Student: What is the target?

Tutor: It is an acyl carrier protein from Actinomycetes, or possibly one domain of it.

Student: We start from a 94-residue minibinder and these sequences.

Target: MTIETPTGDSFVDQVSFTIDDLRNLLRDAVGVEDGVDLDGRIEDVPFGDLGYDSLALIEMASHLKRTSGIVIPDDAAAELSSPRAAVEIINAHLADRDRSE

Binder: SEIREYAEELLDLYDRMPDDDTERALEILEDFFEEFRRAIKRSLKRRDRRRFRRYRRAARYLKDSDLSEETKRKYVDEIFRVAYERMLAIAAAQ

Backbone model:
């Protein structure tokens, strides 16, 4: 049995969204600040300490909507404190999308 | 300095932006940052060029988004404030 690997520029068909998917999303949508290692242990580091302010997170949400159709609601955006929180919110929306289809 | 002149232009644009049309306000910000990029980019450190590009992209995204007018307005104010303060800081360092 061959397991299909999702492409790096679309999350539409994924069963789950991973921390590595978030790394790629941040690189593609916003870029990476000098001195920040996104390949490290980032899950519980506040986005601000990784160089991502609220405007950067808005740009990330925009990119995600354009490339994958995943929408982070306004009230959920206030809860984007860390990469772990973002991954959890995105996975919740993937689960909701599957039920609505 | 040239950067200080752009900061004063941004302040003037912000003071004249429509109160009731956040999409127009965001369009004004996007256009300003594109002009600023073209005029100033060689004068800026790479980190500052990246910051101003990010402000322009945020304005574009917010303009096209389904976010409420109130939420869009809060981001118009935030983009102005962070950009204005950044420009003044760069000018002071020159």
């Amino acid at each position: 049995m061959t397991i299909e690997t999702p492409t790096g520029d679309s999350f539409v068909d994924q069963v789950s969204f991973t921390i590595d998917d978030l790394r790629n999303l941040l690189r593609d949508a916003v870029g990476v600040e000098d001195g920040v290692d996104l390949d490290g242990r980032i899950e519980d580091v506040p986005f601000g300490d990784l160089g991502y302010d609220s405007l950067a997170l808005i740009e990330m949400a925009s990119h995600l909507k354009r490339t994958s159709g995943i929408v982070i609601p306004d009230d959920a955006a206030a809860e984007l404190s860390s990469p772990r929180a973002a991954v959890e919110i995105i996975n919740a929306h993937l689960a909701d999308r599957d039920r609505s289809e | 300095s040239e950067i200080r002149e752009y900061a004063e232009e941004l302040l003037d644009l912000y003071d004249r932006m429509p109160d009731d049309d956040t999409e127009r306000a965001l369009e004004i910000l996007e256009d300003f940052f594109e002009e600023f990029r073209r005029a100033i980019k060689r004068s800026l450190k790479r980190r500052d060029r990246r910051r101003f590009r990010r402000y322009r992209r945020a304005a574009r995204y917010l303009k096209d988004s389904d976010l409420s007018e109130e939420t869009k307005r809060k981001y118009v104010d935030e983009i102005f404030r962070v950009a204005y303060e950044r420009m003044l800081a760069i000018a002071a360092a020159q």

Where does the binder sit?

Tutor: Its third and fourth helices and the loop between them cover a largely helical patch that includes the target's L55, I58, A61, S62 and D74. All the structures and binding effects we discuss are computed, and none is measured. Each step edits the best binder so far, the baseline, and is compared with it.

Student: The first step is R50E, Y55H and E78D. Binder Y55 rests on target L55, E78 grazes the same leucine, and R50 has no lasting contact. What happens?

Tutor: The variant comes out behind in the prediction and cannot be placed reliably on the target. A smaller, more polar ring may cover the leucine less well, but the three edits cannot be separated.

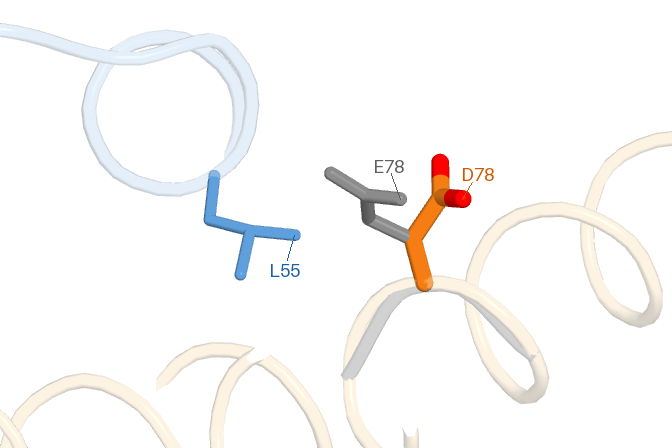
E78D laid onto the earlier pose near target L55, with the old side chain gray, the new one orange and the target blue. Here and below, any dashes link polar atoms that lie close in one sampled model; the description keeps to bonds found in a majority of the models.

Student: What about E78M alone, replacing that glutamate at the edge of target L55?

Tutor: It is inferior by the score, again with an uncertain pose. Methionine would seem a natural neighbor for leucine, and the contacts don't explain the result.

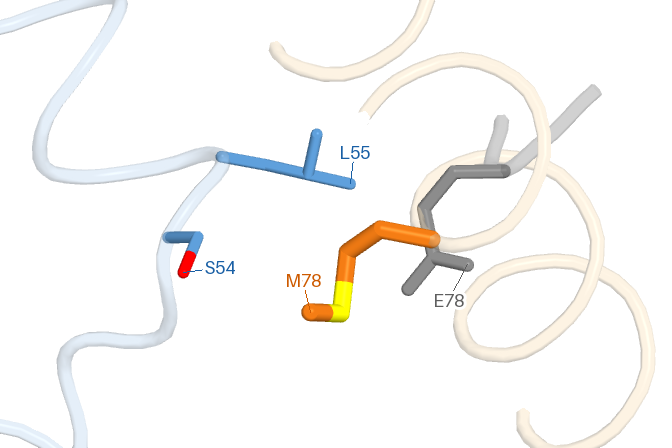
E78M with target S54 and L55.

Student: Next come R57Y, L67F and E78M together. In helix 3, R57 only brushes target E59; loop residue L67 lies against target D74; and E78 skims target L55.

Tutor: This comes out far ahead in the prediction and becomes the baseline. Y57 lies against target R66 and makes a backbone hydrogen bond with target S62. F67 reaches the target's I58, D74 and A77, with a backbone hydrogen bond to D74, while M78 settles on target L55. Binder R54 also gains a salt bridge to target E59.

The two rings plausibly extend the buried surface. No single edit can take the credit, though E78M failed alone, so any benefit from it seems to depend on its company.

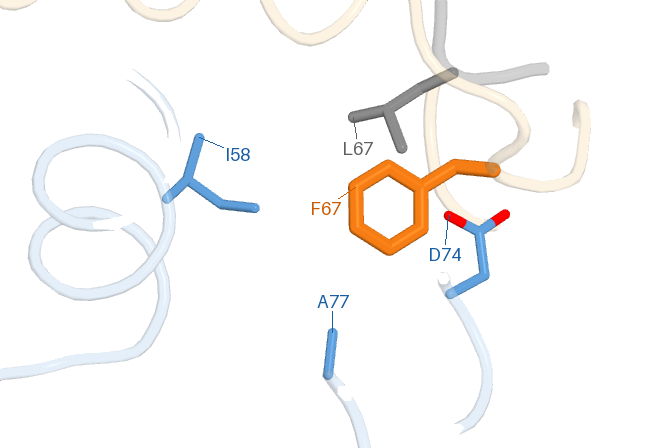
L67F with target I58, D74 and A77.

Student: And D77E, at a helix 4 position with no regular target contact?

Tutor: By the score it is far inferior. The glutamate finds no partner either, and although binder V82 gains contact with target L55, nothing at the interface accounts for the drop.

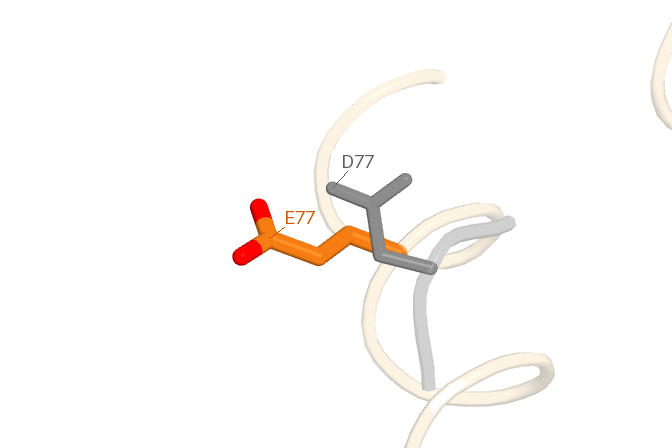
D77E, with no target residue near enough to draw.

Student: Now A7G, K41S and F67M. A7 in helix 1 and K41 in a loop don't engage the target, while F67 touches its I58, D74 and A77.

Tutor: The prediction puts this far behind. The binder adopts a different pose, and none of the new residues holds a contact. Losing the ring is a plausible cause, but glycine can also destabilize a helix.

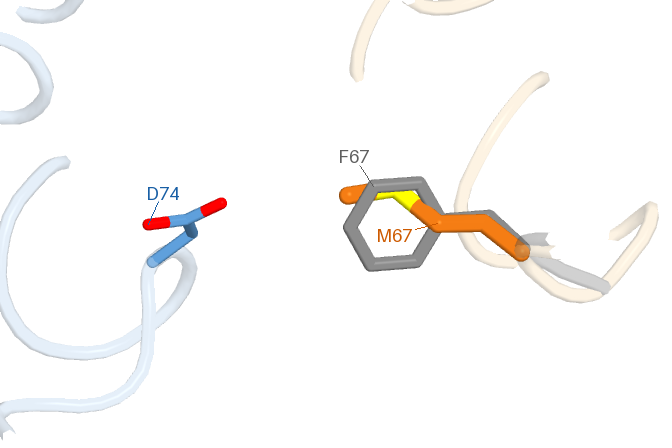
F67M with target D74, the old binder laid onto the new pose.

Student: Y61F removes just a hydroxyl from a helix 3 ring lying across the target's I58, A61, S62 and K65. How does it fare?

Tutor: It is inferior by the score. The phenylalanine keeps all those neighbors, but binder F67 loses its backbone hydrogen bond to target D74 and its contact with target A77. The hydroxyl may help indirectly, by keeping the nearby loop well seated.

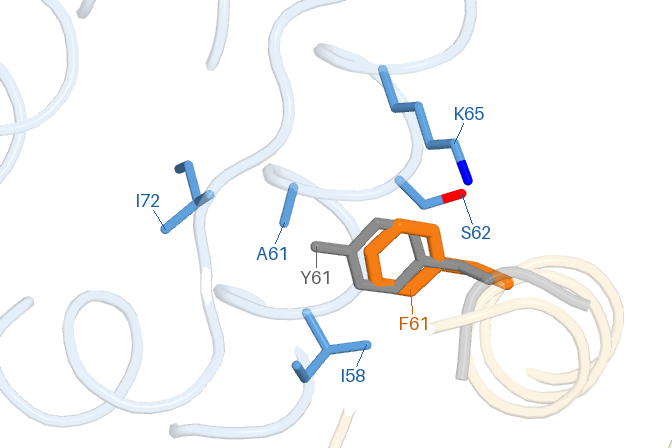
Y61F with target I58, A61, S62, K65 and I72.

Student: What does F67P do to the loop position that spans target I58, D74 and A77?

Tutor: It comes out far behind in the prediction. P67 loses touch with the target and the pose shifts. Binder Y55, K74 and M78 pick up target D53, D75 and S54 respectively, while binder R54, Y57 and Y61 lose contacts with target V30, R66 and A61. Proline lacks both the aromatic ring and a backbone NH, and it restricts the loop's shape. The contacts gained apparently don't make up for that.

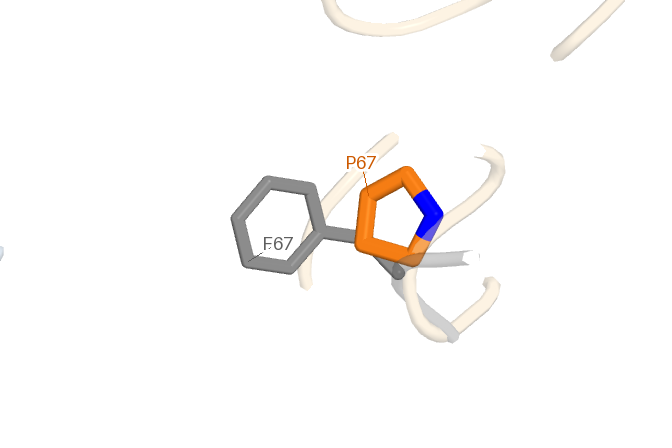
F67P, the old binder laid onto the new pose, with no target residue near enough to draw.

Student: Then Y75L, in helix 4, where the tyrosine covers the target's S54, L55 and I58?

Tutor: The score makes it far inferior, and no dependable pose emerges. Leucine is hydrophobic too, but probably lacks the reach and flat face to cover that patch.

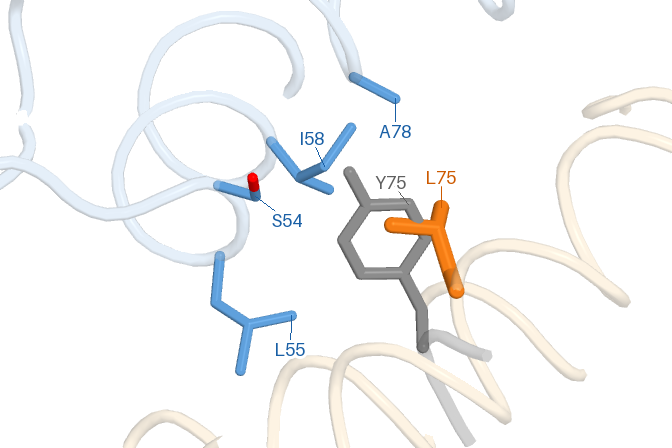
Y75L with target S54, L55, I58 and A78.

Student: F67I puts a branched hydrophobic residue in place of the ring against target I58, D74 and A77. What follows?

Tutor: It lands far behind in the prediction, with the binder's placement in doubt. Isoleucine keeps the backbone NH, so proline's missing NH cannot be the whole story at this position. Taken with the methionine and proline variants, this suggests that the size and shape of the phenyl ring matter.

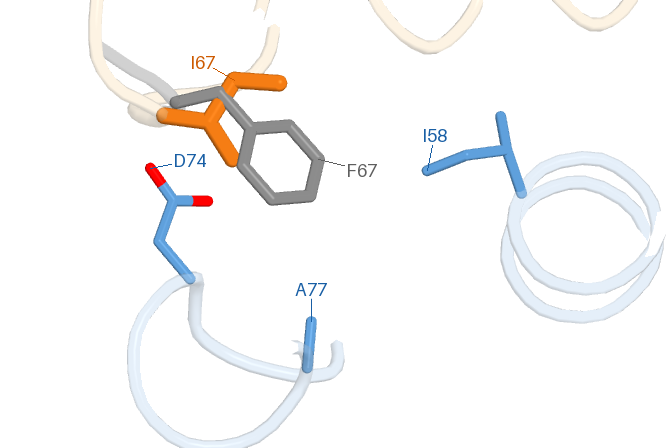
F67I laid onto the earlier pose, with target I58, D74 and A77.

Student: And Y61A, trimming the tyrosine over target I58, A61, S62 and K65 to a methyl group?

Tutor: That is far inferior by the score. The alanine makes no lasting contact, and the binder sits differently. Since phenylalanine kept the contacts and cost less, the ring appears to anchor the pose, with the hydroxyl adding a smaller benefit.

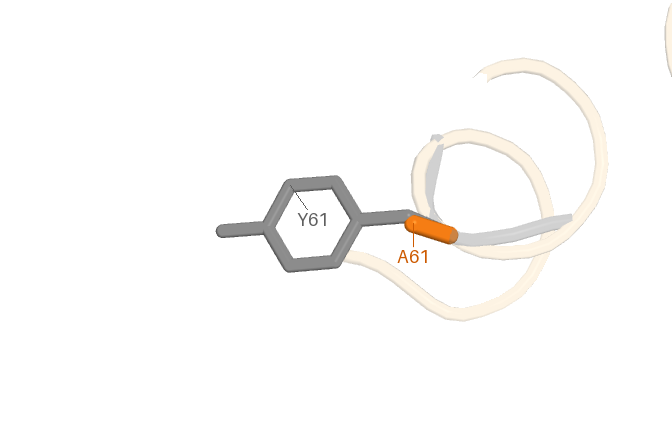
Y61A, the old binder laid onto the new pose, with no target residue near enough to draw.

Student: What about Y55W, in helix 3, where the tyrosine leans on target L55?

Tutor: It comes out ahead in the prediction and joins the baseline. W55 hydrogen-bonds to target E59, and binder V82 gains contact with target L55. The indole NH is a good donor for a carboxylate, so tryptophan likely suits this border between hydrophobic and acidic surface.

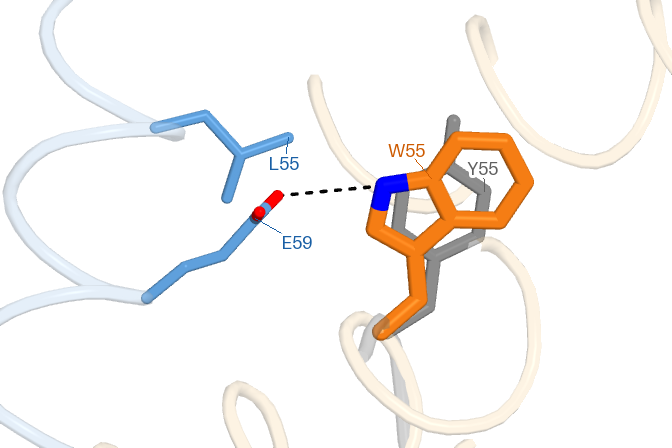
Y55W with target L55 and E59.

Student: Next is D66Q. This loop aspartate makes a backbone hydrogen bond with target D74, and their negative charges lie close together.

Tutor: The score is about level, so the baseline stays. Q66 only grazes target D74. Relief from the repulsion may be offset by the loss of the hydrogen bond.

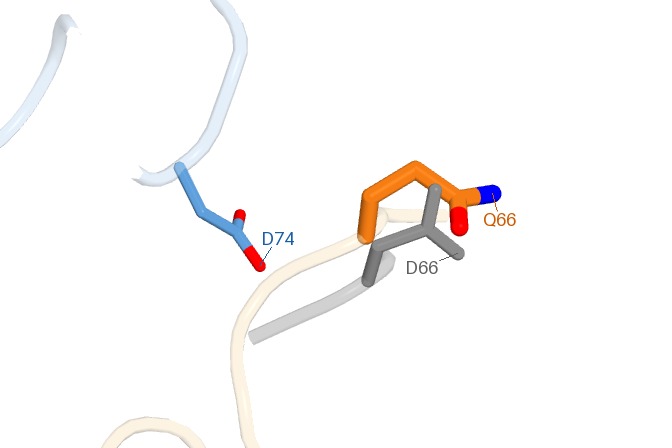
D66Q with target D74.

Student: Then R54S, in helix 3. The arginine touches target V30 and E59, with a hydrogen bond to the V30 backbone and a salt bridge to E59.

Tutor: Serine is superior by the score and is carried forward. Binder S54 hydrogen-bonds to the backbone of target A29 and to target E59, which it also lies against. Binder W55 now rests on E59 too. A short polar side chain may allow a closer fit, with less flexibility to give up than arginine. The salt bridge seems dispensable.

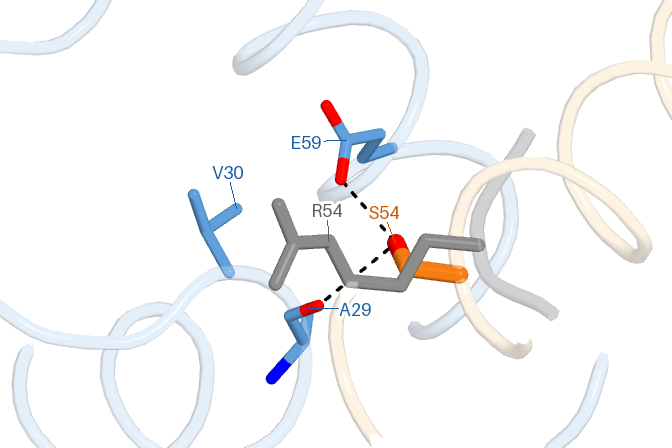
R54S with target A29, V30 and E59.

Student: How about M17A, V82A and I90V? V82 in helix 4 contacts target L55, while loop residue M17 and helix 4 residue I90 have no steady partner on the target.

Tutor: The prediction is essentially unchanged, and the edits aren't kept. A82 just brushes the leucine, and the other two still make no contact. V82 is probably a minor contributor, unless the other edits mask a loss.

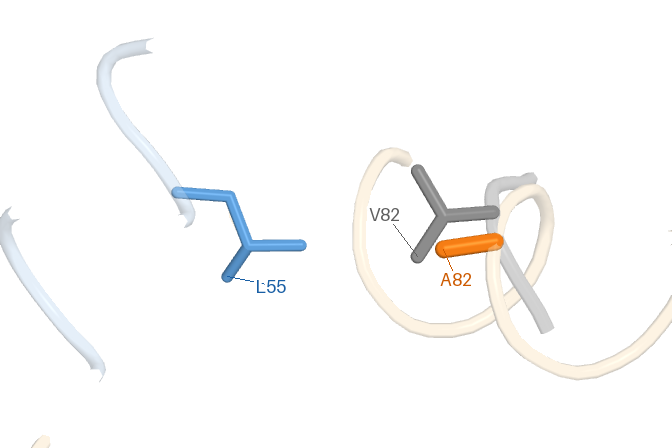
V82A with target L55.

Student: Now R50H, L62H and K74R. In helix 3, R50 skims the target's R27, D28 and A29, and L62 sits against target I58. In helix 4, K74 grazes target S54.

Tutor: This falls far behind in the prediction and yields no trustworthy pose. A polar histidine against the hydrophobic target I58 is a reasonable suspect, but no variant tests L62H alone.

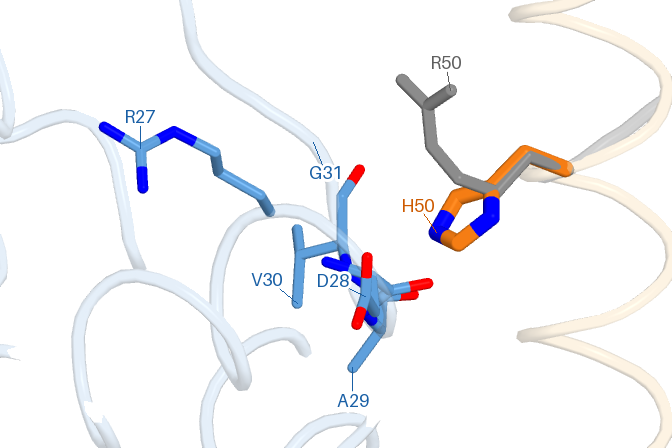
R50H laid onto the earlier pose, with target R27, D28, A29, V30 and G31.

Student: What of D19P, in a loop where the aspartate has no regular contact with the target?

Tutor: It roughly ties by the score and is not adopted. The proline stays out of the interface too, and this loop seems to tolerate its rigidity.

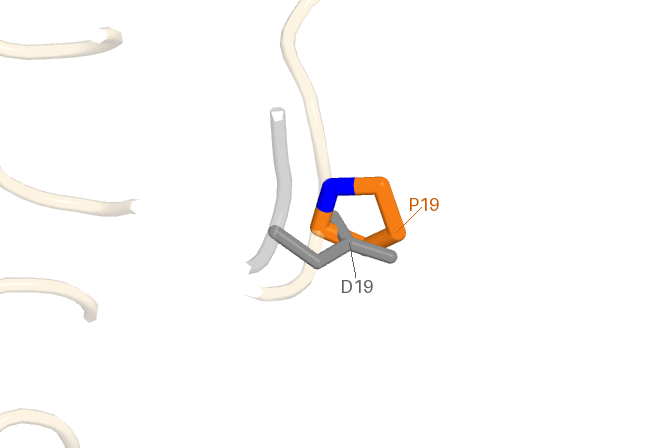
D19P, with no target residue near enough to draw.

Student: And S68H? That loop serine follows F67 and has no lasting target contact.

Tutor: It comes out about even in the prediction, leaving the baseline as it is. The histidine doesn't engage the target either, which probably explains the small effect.

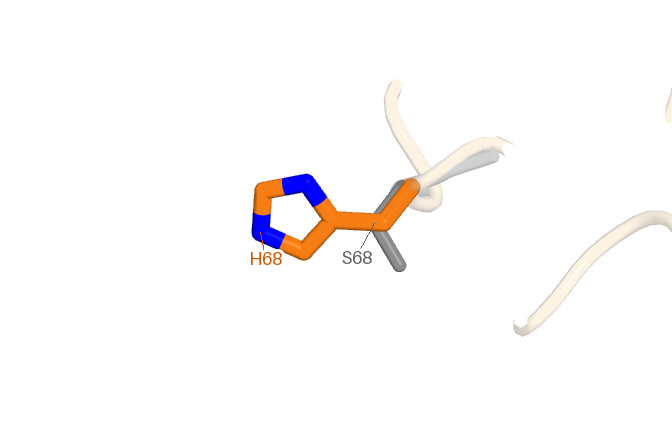
S68H, with no target residue near enough to draw.

Student: Which design is best overall?

Tutor: The one carrying R54S, Y55W, R57Y, L67F and E78M. It is far superior to the start by the score, and its interface is predicted with confidence.

Final binder: SEIREYAEELLDLYDRMPDDDTERALEILEDFFEEFRRAIKRSLKRRDRRRFRSWRYAARYLKDSDFSEETKRKYVDMIFRVAYERMLAIAAAQ

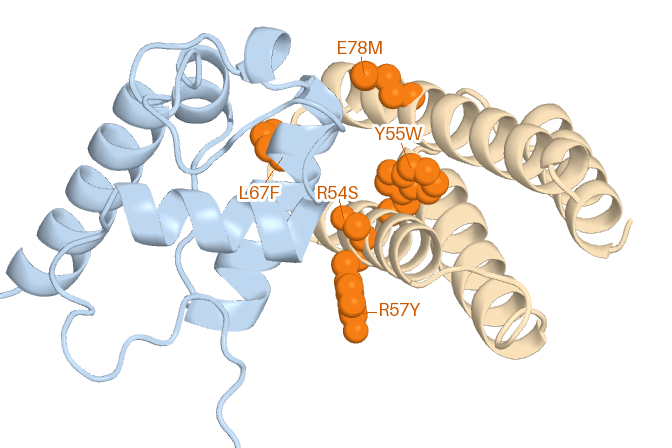
The final complex, with the target pale blue, the binder pale orange and the side chains that differ from the start as orange spheres.

Student: So what does this target want from a binder?

Tutor: The predictions favor aromatic rings around the target's I58: tyrosine at binder positions 61 and 75, and phenylalanine at 67, reaching toward target D74. Binder L62 adds hydrophobic contact with I58, and M78, I79 and V82 cover target L55, with V82 apparently the more expendable. Beside target E59, they favor neutral hydrogen-bond donors, a small serine at binder position 54 and a tryptophan at 55. Binder Y57 extends the interface to target S62 and R66, though its benefit, like that of M78, is seen only in combination.

They argue against replacing the rings at binder positions 61, 67 and 75 with nonaromatic side chains, even hydrophobic ones, and against dropping the hydroxyl of Y61. Edits away from the interface mostly change little, but the large predicted cost of D77E warns against assuming that a position without contacts is free to vary.